# Shaping an antibody interface against an SCP2 domain

The surface this antibody Fv covers is a patch of helices and an adjoining loop on an SCP2 domain-containing protein from Actinomadura, where aromatic side chains lie among charged ones. Every structure here is a model, and each effect on binding comes from a computed score rather than an experiment.

Target: MSAAVSDAHHLTGDLLDRAIVLLEADPQRDRWRSARIGLSETPGPDLLLVVDRGTVRRAGDGQDGADLKQIRIVGTADEWKPILAGLHGGLHRAWRYHLLRFEGDSVALLDLWKTIWRLGDALADAYRRN

Starting Fv: VH: QVQLQESGPGLVAPSQSLSITCTVSGFSLKDYGVNWVRQPPGKGLEWLGMILDKGRTYYNSALKSRLSISKDNSKSQVFLKMNSLHTDDTARYYCAREGYRGGLYWGQGTTVTVSS VL: DIVLTQSPASLSASVGETVTITCRASGNIQDFLAWYQQKQGKSPQLLVYYADYLADGVPSRFSGSGSGTQYSLKINSLQPDDFGSYYCQHDFSDPLTFGGGTKLEIK

A model of the two together, with the target as the first chain:
């Protein structure tokens, strides 16, 4: 059996960690709205990102960032792969055309688009580099 | 290399129909939407409509009754049809692919003159 | 539909000057705004996407800014090659729309 079959998960903790490096290097990060963002490649556990007043990190536990506006972006491996590979125009297009599911308060989602857009771009940049 | 090339009739009479073909290379129409935009001589850009990767279309509401956009993924072609032409439809017509991060990547455009 | 209103419609400036072109949206477009330069007889070319990111190969004397409903394109140290028309465009929601354009002429 090839390790590549277990690599059907494209949205990995390592990928998110590499995206966080890119986000932390962005000089505009102080403009991003604070949020707790769940990233889900089903089946499997969520990866949790906290953006808090320009600081970007993986959530330390389930309570980290619990007071922040929260959304969750959900898809299967087949749905995530094109988005991460730089096809279909990233997370905004994924929302606009229902390519991934966006869960959470709709007002919070609209307020968070600068954060979400940059996250999507960083994920794709990290994915492409590896 | 991403490329889009428009091909149209050049000269068309009023009241007739316009057909323009956009041939693409360097990307798949299954993965990206394509927009149509026109520019009358000496004037600004006017969005006409788009076709998404899965085939859904959206149109400029002012022109919707006269427009049809379709595609053939296997031929890498997108088609614009406009009915009931007026001399005001004289313009350079562009197709353009949506950018991964935003914006549009444009073809060279093809000029269509509507004149009797 | 979101209407984009550009100003000014035309602008004359000298080489070396700094110019600013504005784009106002009729509703919040969440920074999903692009700027294009179109030289006479050519296709539009992307300058800025997502309000303030420069497209590859665009000189750093161009910059975009703004948020919400108010956006700007700034050109520092104007060069003769900057002559042409500039358009803003949003892709936040369908349909996407363009501003009316700004014609930049060198004095």
């Amino acid at each position: 059996m090839s390790a590549a079959v277990s690599d059907a998960h494209h949205l990995t903790g390592d990928l998110l960690d590499r995206a966080i490096v890119l986000l932390e290097a962005d000089p505009q990060r102080d403009r991003w709205r604070s949020a707790r963002i769940g990233l889900s490649e089903t089946p499997g556990p969520d990866l949790l990102l906290v953006v808090d007043r320009g600081t970007v990190r993986r959530a330390g536990d389930g309570q980290d960032g619990a007071d922040l506006k929260q959304i969750r972006i959900v898809g299967t491996a087949d749905e995530w792969k094109p988005i991460l590979a730089g096809l279909h125009g990233g997370l905004h297009r994924a929302w606009r055309y229902h390519l991934l599911r966006f869960e959470g308060d709709s007002v919070a989602l609209l307020d968070l688009w600068k954060t979400i857009w940059r996250l999507g771009d960083a994920l794709a940049d990290a994915y492409r580099r590896n | 290399q991403v490329q889009l090339q428009e091909s149209g009739p050049g000269l068309v009479a009023p009241s007739q129909s316009l057909s323009i073909t956009c041939t693409v290379s360097g990307f798949s129409l299954k993965d990206y939407g394509v927009n149509w935009v026109r520019q009358p001589p000496g004037k600004g850009l006017e969005w006409l409509g788009m076709i998404l990767d899965k085939g859904r279309t959206y149109y400029n509401s002012a022109l919707k009754s006269r427009l049809s956009i379709s595609k053939d993924n296997s031929k890498s072609q997108v088609f614009l049809k406009m009915n009931s032409l007026h001399t005001d439809d004289t313009a350079r017509y562009y197709c353009a692919r949506e950018g991964y991060r935003g914006g549009l990547y444009w073809g060279q455009g093809t000029t269509v003159t509507v004149s009797s | 539909d979101i209407v984009l209103t550009q100003s000014p419609a035309s602008l004359s400036a000298s080489v070396g000057e700094t110019v600013t072109i504005t784009c106002r949206a009729s509703g919040n477009i969440q920074d999903f705004l692009a700027w294009y330069q179109q030289k006479q007889g050519k296709s539009p070319q992307l300058l800025v996407y997502y309000a303030d990111y420069l497209a590859d190969g665009v000189p750093s004397r161009f910059s975009g800014s703004g948020s919400g409903t108010q956006y700007s394109l700034k050109i520092n140290s104007l060069q003769p090659d900057d002559f042409g028309s500039y358009y803003c465009q949003h892709d936040f929601s369908d349909p996407l729309t363009f501003g009316g354009g700004t014609k930049l002429e060198i004095k």

Antibody residues carry H: (heavy) or L: (light) and are numbered sequentially along each chain; target residues have no prefix. Each trial modifies the template, the best design so far, and is compared with it.

## Trial 1: H:D53T and L:Y50F

H:D53 in CDR-H2 hydrogen-bonds to H88 and forms a salt bridge with R93. L:Y50 in CDR-L2 packs against K114 and W117 and hydrogen-bonds to the backbone of W113 and K114. With both replaced, predicted affinity is lower. Threonine only grazes R93, while phenylalanine keeps the packing without the hydrogen bonds. Either polar loss could be responsible.

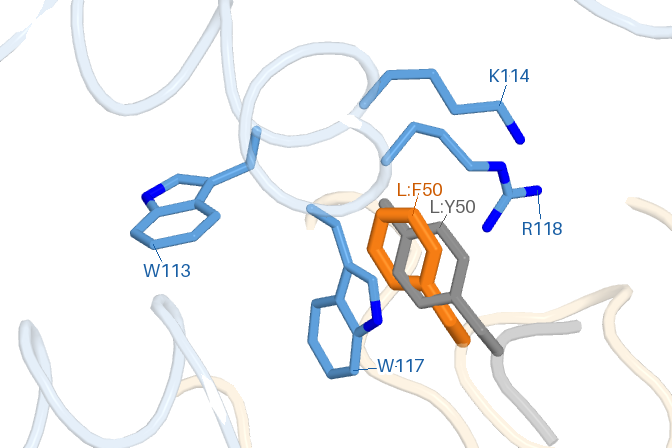
L:Y50F beside W113, K114, W117 and R118, with the old side chain gray, the new one orange and target residues blue. In every panel, a dashed line is a polar contact in that particular model; the description keeps to bonds found in a majority of the models.

## Trial 2: L:Y50W

The same tyrosine, resting on K114 and W117, now becomes tryptophan. The variant is a poorer predicted binder. The indole lies against W117, R118 and D121, giving up K114 and the backbone hydrogen bonds, and L:Y53 leaves W117. The larger ring probably fits this spot less well.

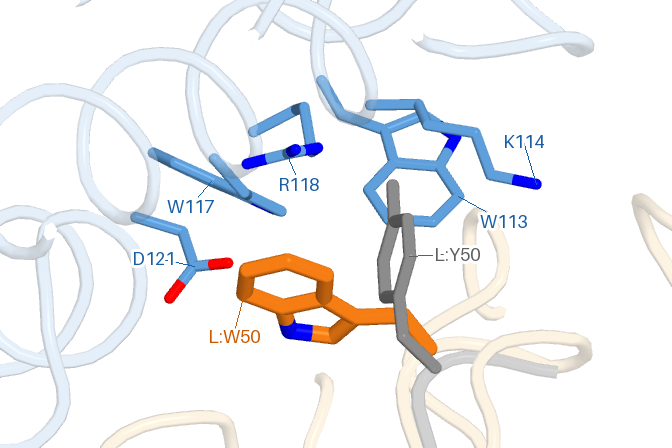
L:Y50W with W113, K114, W117, R118 and D121.

## Trial 3: H:L52Q and L:Y49W

H:L52 in CDR-H2 leans on Y97, and the framework residue L:Y49 on W117. The double change is inferior by the score. Both replacements keep their partners, but CDR-L3 loses hydrogen bonds to H92 and Y97. The cost may be indirect and cannot be assigned to either change.

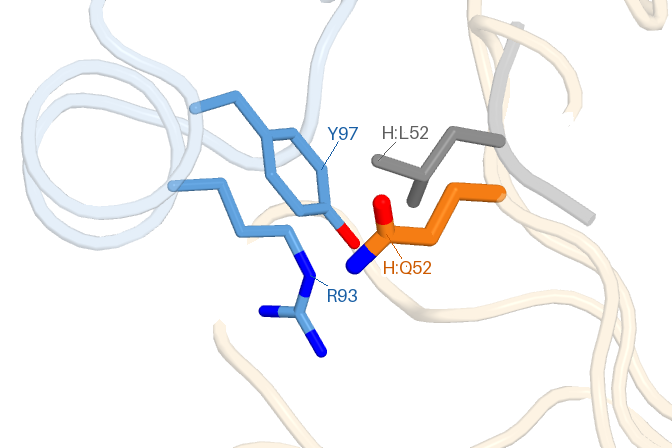
H:L52Q near R93 and Y97.

## Trial 4: L:Q30F

L:Q30 in CDR-L1 touches W113. Phenylalanine is predicted to be tolerated, without benefit, so the template stands. The ring meets L110 instead, while L:F32 loses W117, suggesting that contacts are merely traded.

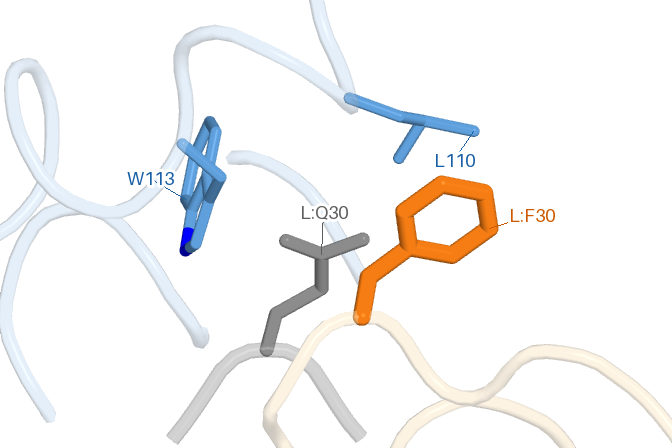
L:Q30F beside L110 and W113.

## Trial 5: H:D53K

Lysine reverses the charge of the aspartate that engages H88 and R93. This is predicted to be severely damaging. The model yields no reliable binding arrangement, so new contacts cannot be described. Repulsion from R93 is a plausible cause, as is the longer side chain.

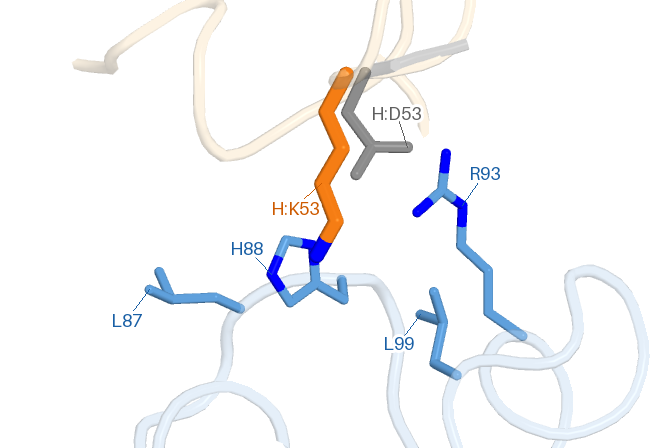
H:D53K overlaid on the template's pose, with L87, H88, R93 and L99.

## Trial 6: L:F92W

L:F92 in CDR-L3 contributes a backbone hydrogen bond to H92. With tryptophan here, predicted affinity is higher, and the variant becomes the template. The bond survives, and the indole nestles against H92, W95, L110 and W113. It appears to fill a largely nonpolar recess that phenylalanine leaves underused.

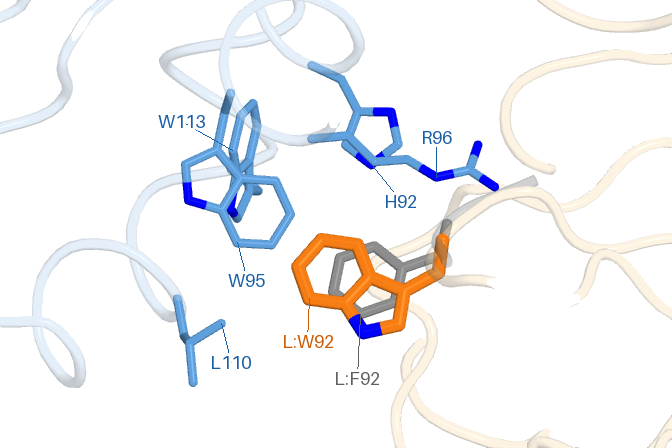
L:F92W among H92, W95, R96, L110 and W113.

## Trial 7: L:D31I

L:D31 in CDR-L1 forms a salt bridge with K114. Isoleucine makes a poorer predicted binder. It contacts K114 and W117, and polar bonds appear elsewhere with D121 and D125, but these apparently cannot make up for the lost charge pair and thinner packing by nearby residues.

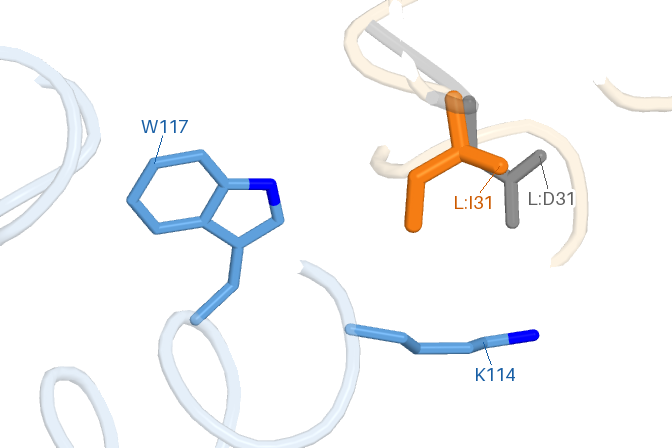
L:D31I beside K114 and W117.

## Trial 8: H:D53V and L:D91I

In this template, H:D53 both hydrogen-bonds to H88 and rests against it, while L:D91 in CDR-L3 makes a backbone hydrogen bond with R96. Making both hydrophobic lowers predicted affinity. Valine still touches H88 but cannot hydrogen-bond through its side chain; isoleucine preserves the R96 bond. Removing acids from an arginine-bearing surface probably hurts, though their shares are unresolved.

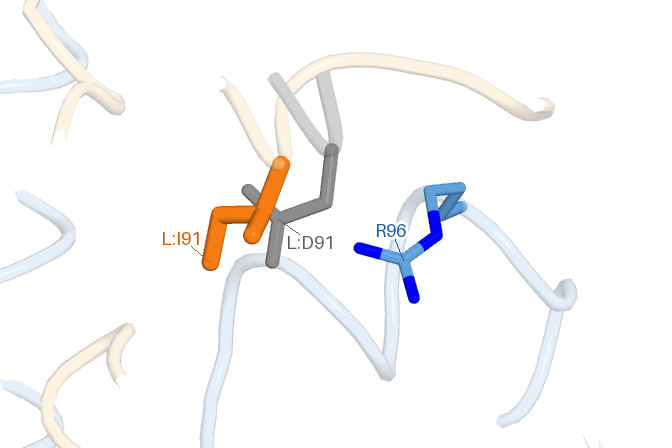
L:D91I next to R96.

## Trial 9: L:S93D

L:S93 in CDR-L3 only brushes R96. Aspartate leaves predicted affinity essentially unchanged and is not kept. It gains a backbone hydrogen bond with R96 but no salt bridge, so the added charge seems to go unused.

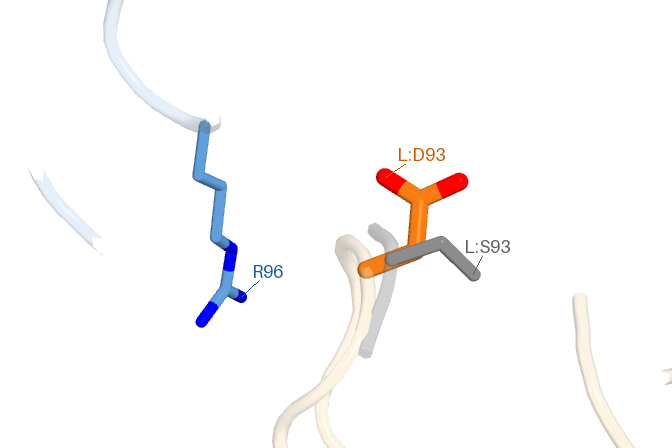
L:S93D next to R96.

## Trial 10: H:Y32W and H:G33F

In CDR-H1, H:Y32 now just skims G86 and L87, and H:G33 has no consistent contact. Enlarging both is predicted to be advantageous, and the pair enters the template. Tryptophan settles on L87, while phenylalanine reaches H88, R93 and Y97. The rings probably fill vacant space, although neither is tested alone.

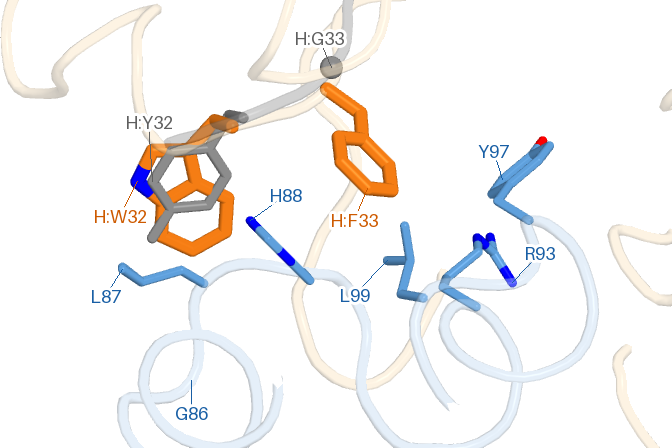
H:G33F and H:Y32W with G86, L87, H88, R93, Y97 and L99.

## Trial 11: H:Y100H and L:L96W

H:Y100 in CDR-H3 lies against G86, G89, G90 and A124 and hydrogen-bonds to the backbone of I83 and G120. L:L96 in CDR-L3 scarcely reaches R96. The variant is superior by the score, and both changes are carried forward. Histidine retains only G86, while tryptophan packs against R93. An indole beside arginine can make a favorable cation–π interaction, but the gain belongs to the pair, and the contacts do not explain why losing so much at H:100 is affordable.

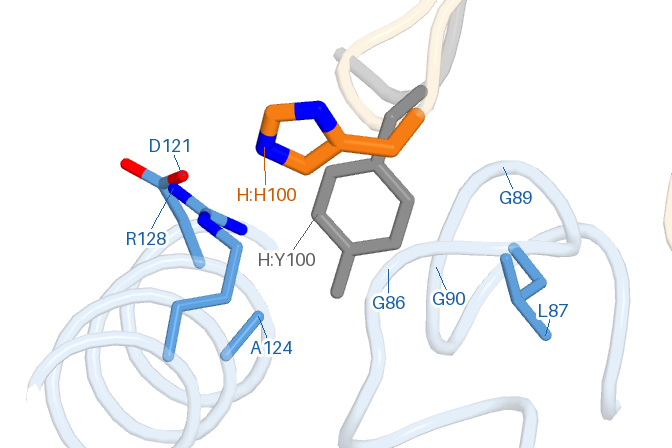
H:Y100H with G86, L87, G89, G90, D121, A124 and R128.

## Trial 12: L:Y50F and L:S93E

L:Y50 now only packs against W117, and L:S93 still brushes R96. The score is about level, so the template is retained. Phenylalanine covers K114 and W117, and glutamate hardly engages R96. The tyrosine hydroxyl seems dispensable here, where it no longer bonds to the target.

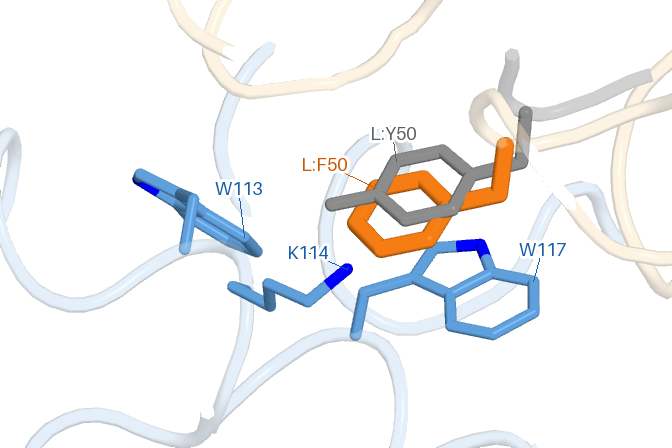
L:Y50F beside W113, K114 and W117.

## Trial 13: H:L52G and H:D53N

These neighbors hold Y97 and H88, respectively. Changing them together is predicted to be damaging. Glycine makes no lasting contact, and asparagine leaves H88, only grazing P82. CDR-H2 probably suffers from losing both holds, and glycine may also loosen the loop.

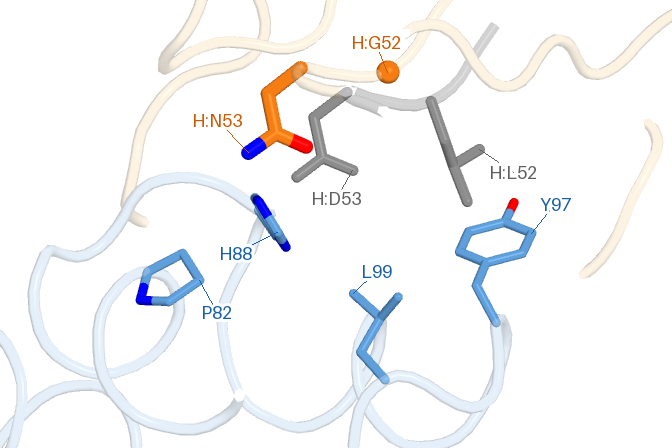
H:D53N and H:L52G with P82, H88, Y97 and L99.

## Trial 14: H:Y58K and L:D94S

Both old residues engage Y97, H:Y58 in CDR-H2 by packing and L:D94 in CDR-L3 by a hydrogen bond. Predicted affinity is much lower. Lysine still touches Y97, but serine loses contact, and H:R101 no longer packs on D121. The pair removes a ring and a hydrogen bond while shifting the charge positive near R93 and R96, any of which may contribute.

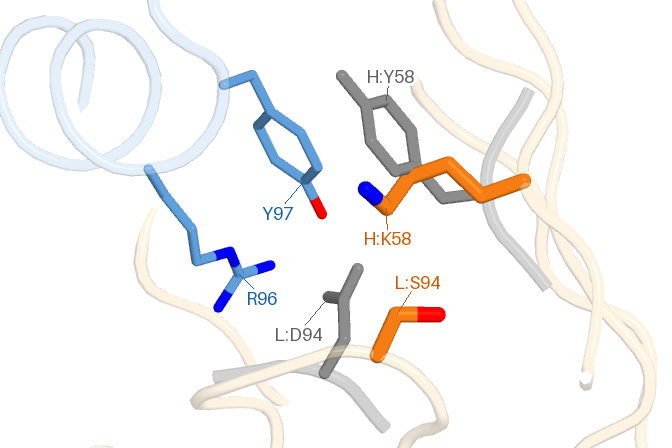
H:Y58K and L:D94S near R96 and Y97.

## Trial 15: L:F32E and L:D91Q

L:F32 in CDR-L1 sits against H92, W113 and W117, while L:D91 now forms a salt bridge with R93. The result is a far poorer predicted binder. Glutamate pairs with R93 and contacts W113, and glutamine hydrogen-bonds to R93 and R96. However, L:W92 loses H92 and W95. The new polar bonds seem poor compensation for a disrupted aromatic cluster, though neither change is isolated.

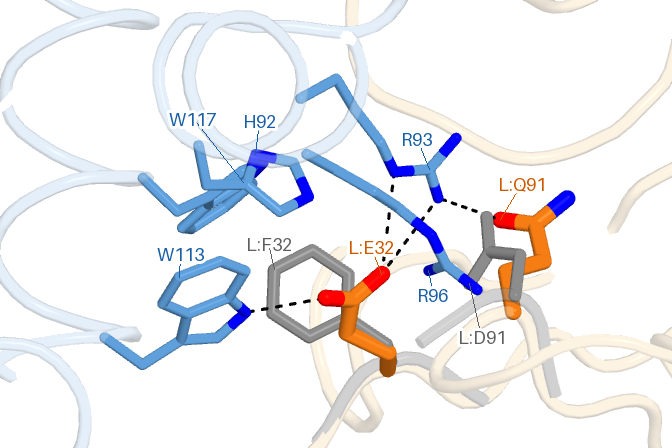
L:F32E and L:D91Q with H92, R93, R96, W113 and W117.

## Trial 16: H:L52I and H:E98Q

H:L52 rests on Y97, and H:E98 in CDR-H3 forms a salt bridge with R93. This variant is inferior by the score. Isoleucine slips off Y97; glutamine hydrogen-bonds to R93 and the H88 backbone but carries no charge. Either the lost packing or the lost ion pair could explain the decline.

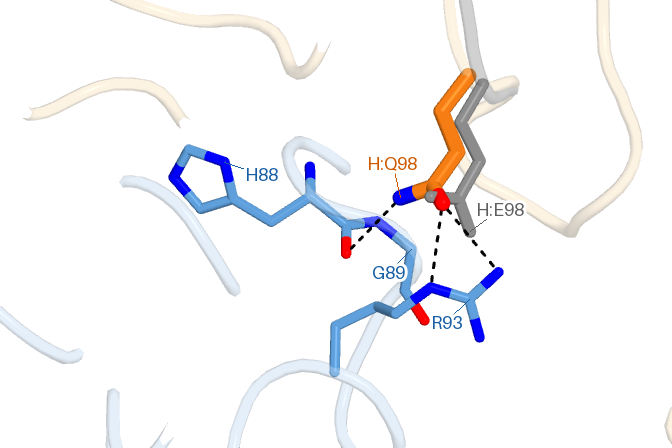
H:E98Q with H88, G89 and R93.

## What this target wants from a binder

The best design is the template from trial 11, a far better predicted binder than the start, with a confidently modelled interface. It carries H:Y32W, H:G33F, H:Y100H, L:F92W and L:L96W.

Final Fv: VH: QVQLQESGPGLVAPSQSLSITCTVSGFSLKDWFVNWVRQPPGKGLEWLGMILDKGRTYYNSALKSRLSISKDNSKSQVFLKMNSLHTDDTARYYCAREGHRGGLYWGQGTTVTVSS VL: DIVLTQSPASLSASVGETVTITCRASGNIQDFLAWYQQKQGKSPQLLVYYADYLADGVPSRFSGSGSGTQYSLKINSLQPDDFGSYYCQHDWSDPWTFGGGTKLEIK

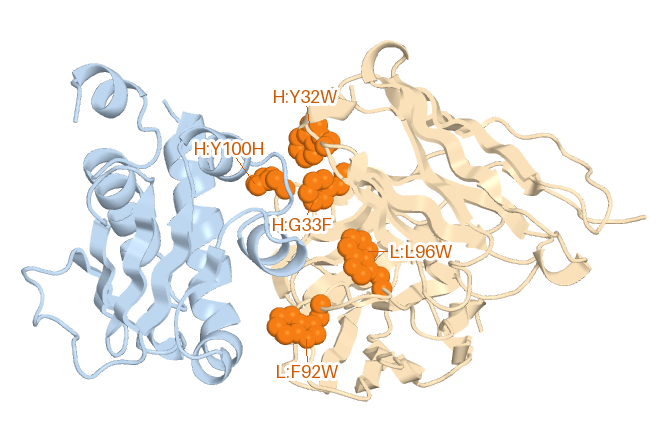
The final complex, with the target pale blue, the binder pale orange and side chains that differ from the start as orange spheres.

The predictions favor aromatic packing supported by well-placed acids. Tryptophan at L:92, the only gain traced to a single change, fits against H92, W95, L110 and W113, with L:F32 alongside. Rings at H:32, H:33 and L:96 cover L87, H88 and R93, and histidine suffices at H:100. W117 takes rings at L:49, L:50 and L:53, while Y97 is held by H:L52, H:Y58 and L:D94.

The models also favor keeping H:D53 at H88, L:D31 at K114, and H:E98 and L:D91 at R93, although the evidence for the last two comes from paired changes. They argue against lysine at H:53, tryptophan at L:50, and trading established rings or acids for contacts of another kind. A ring at L:30 or an acid at L:93 brings no predicted gain.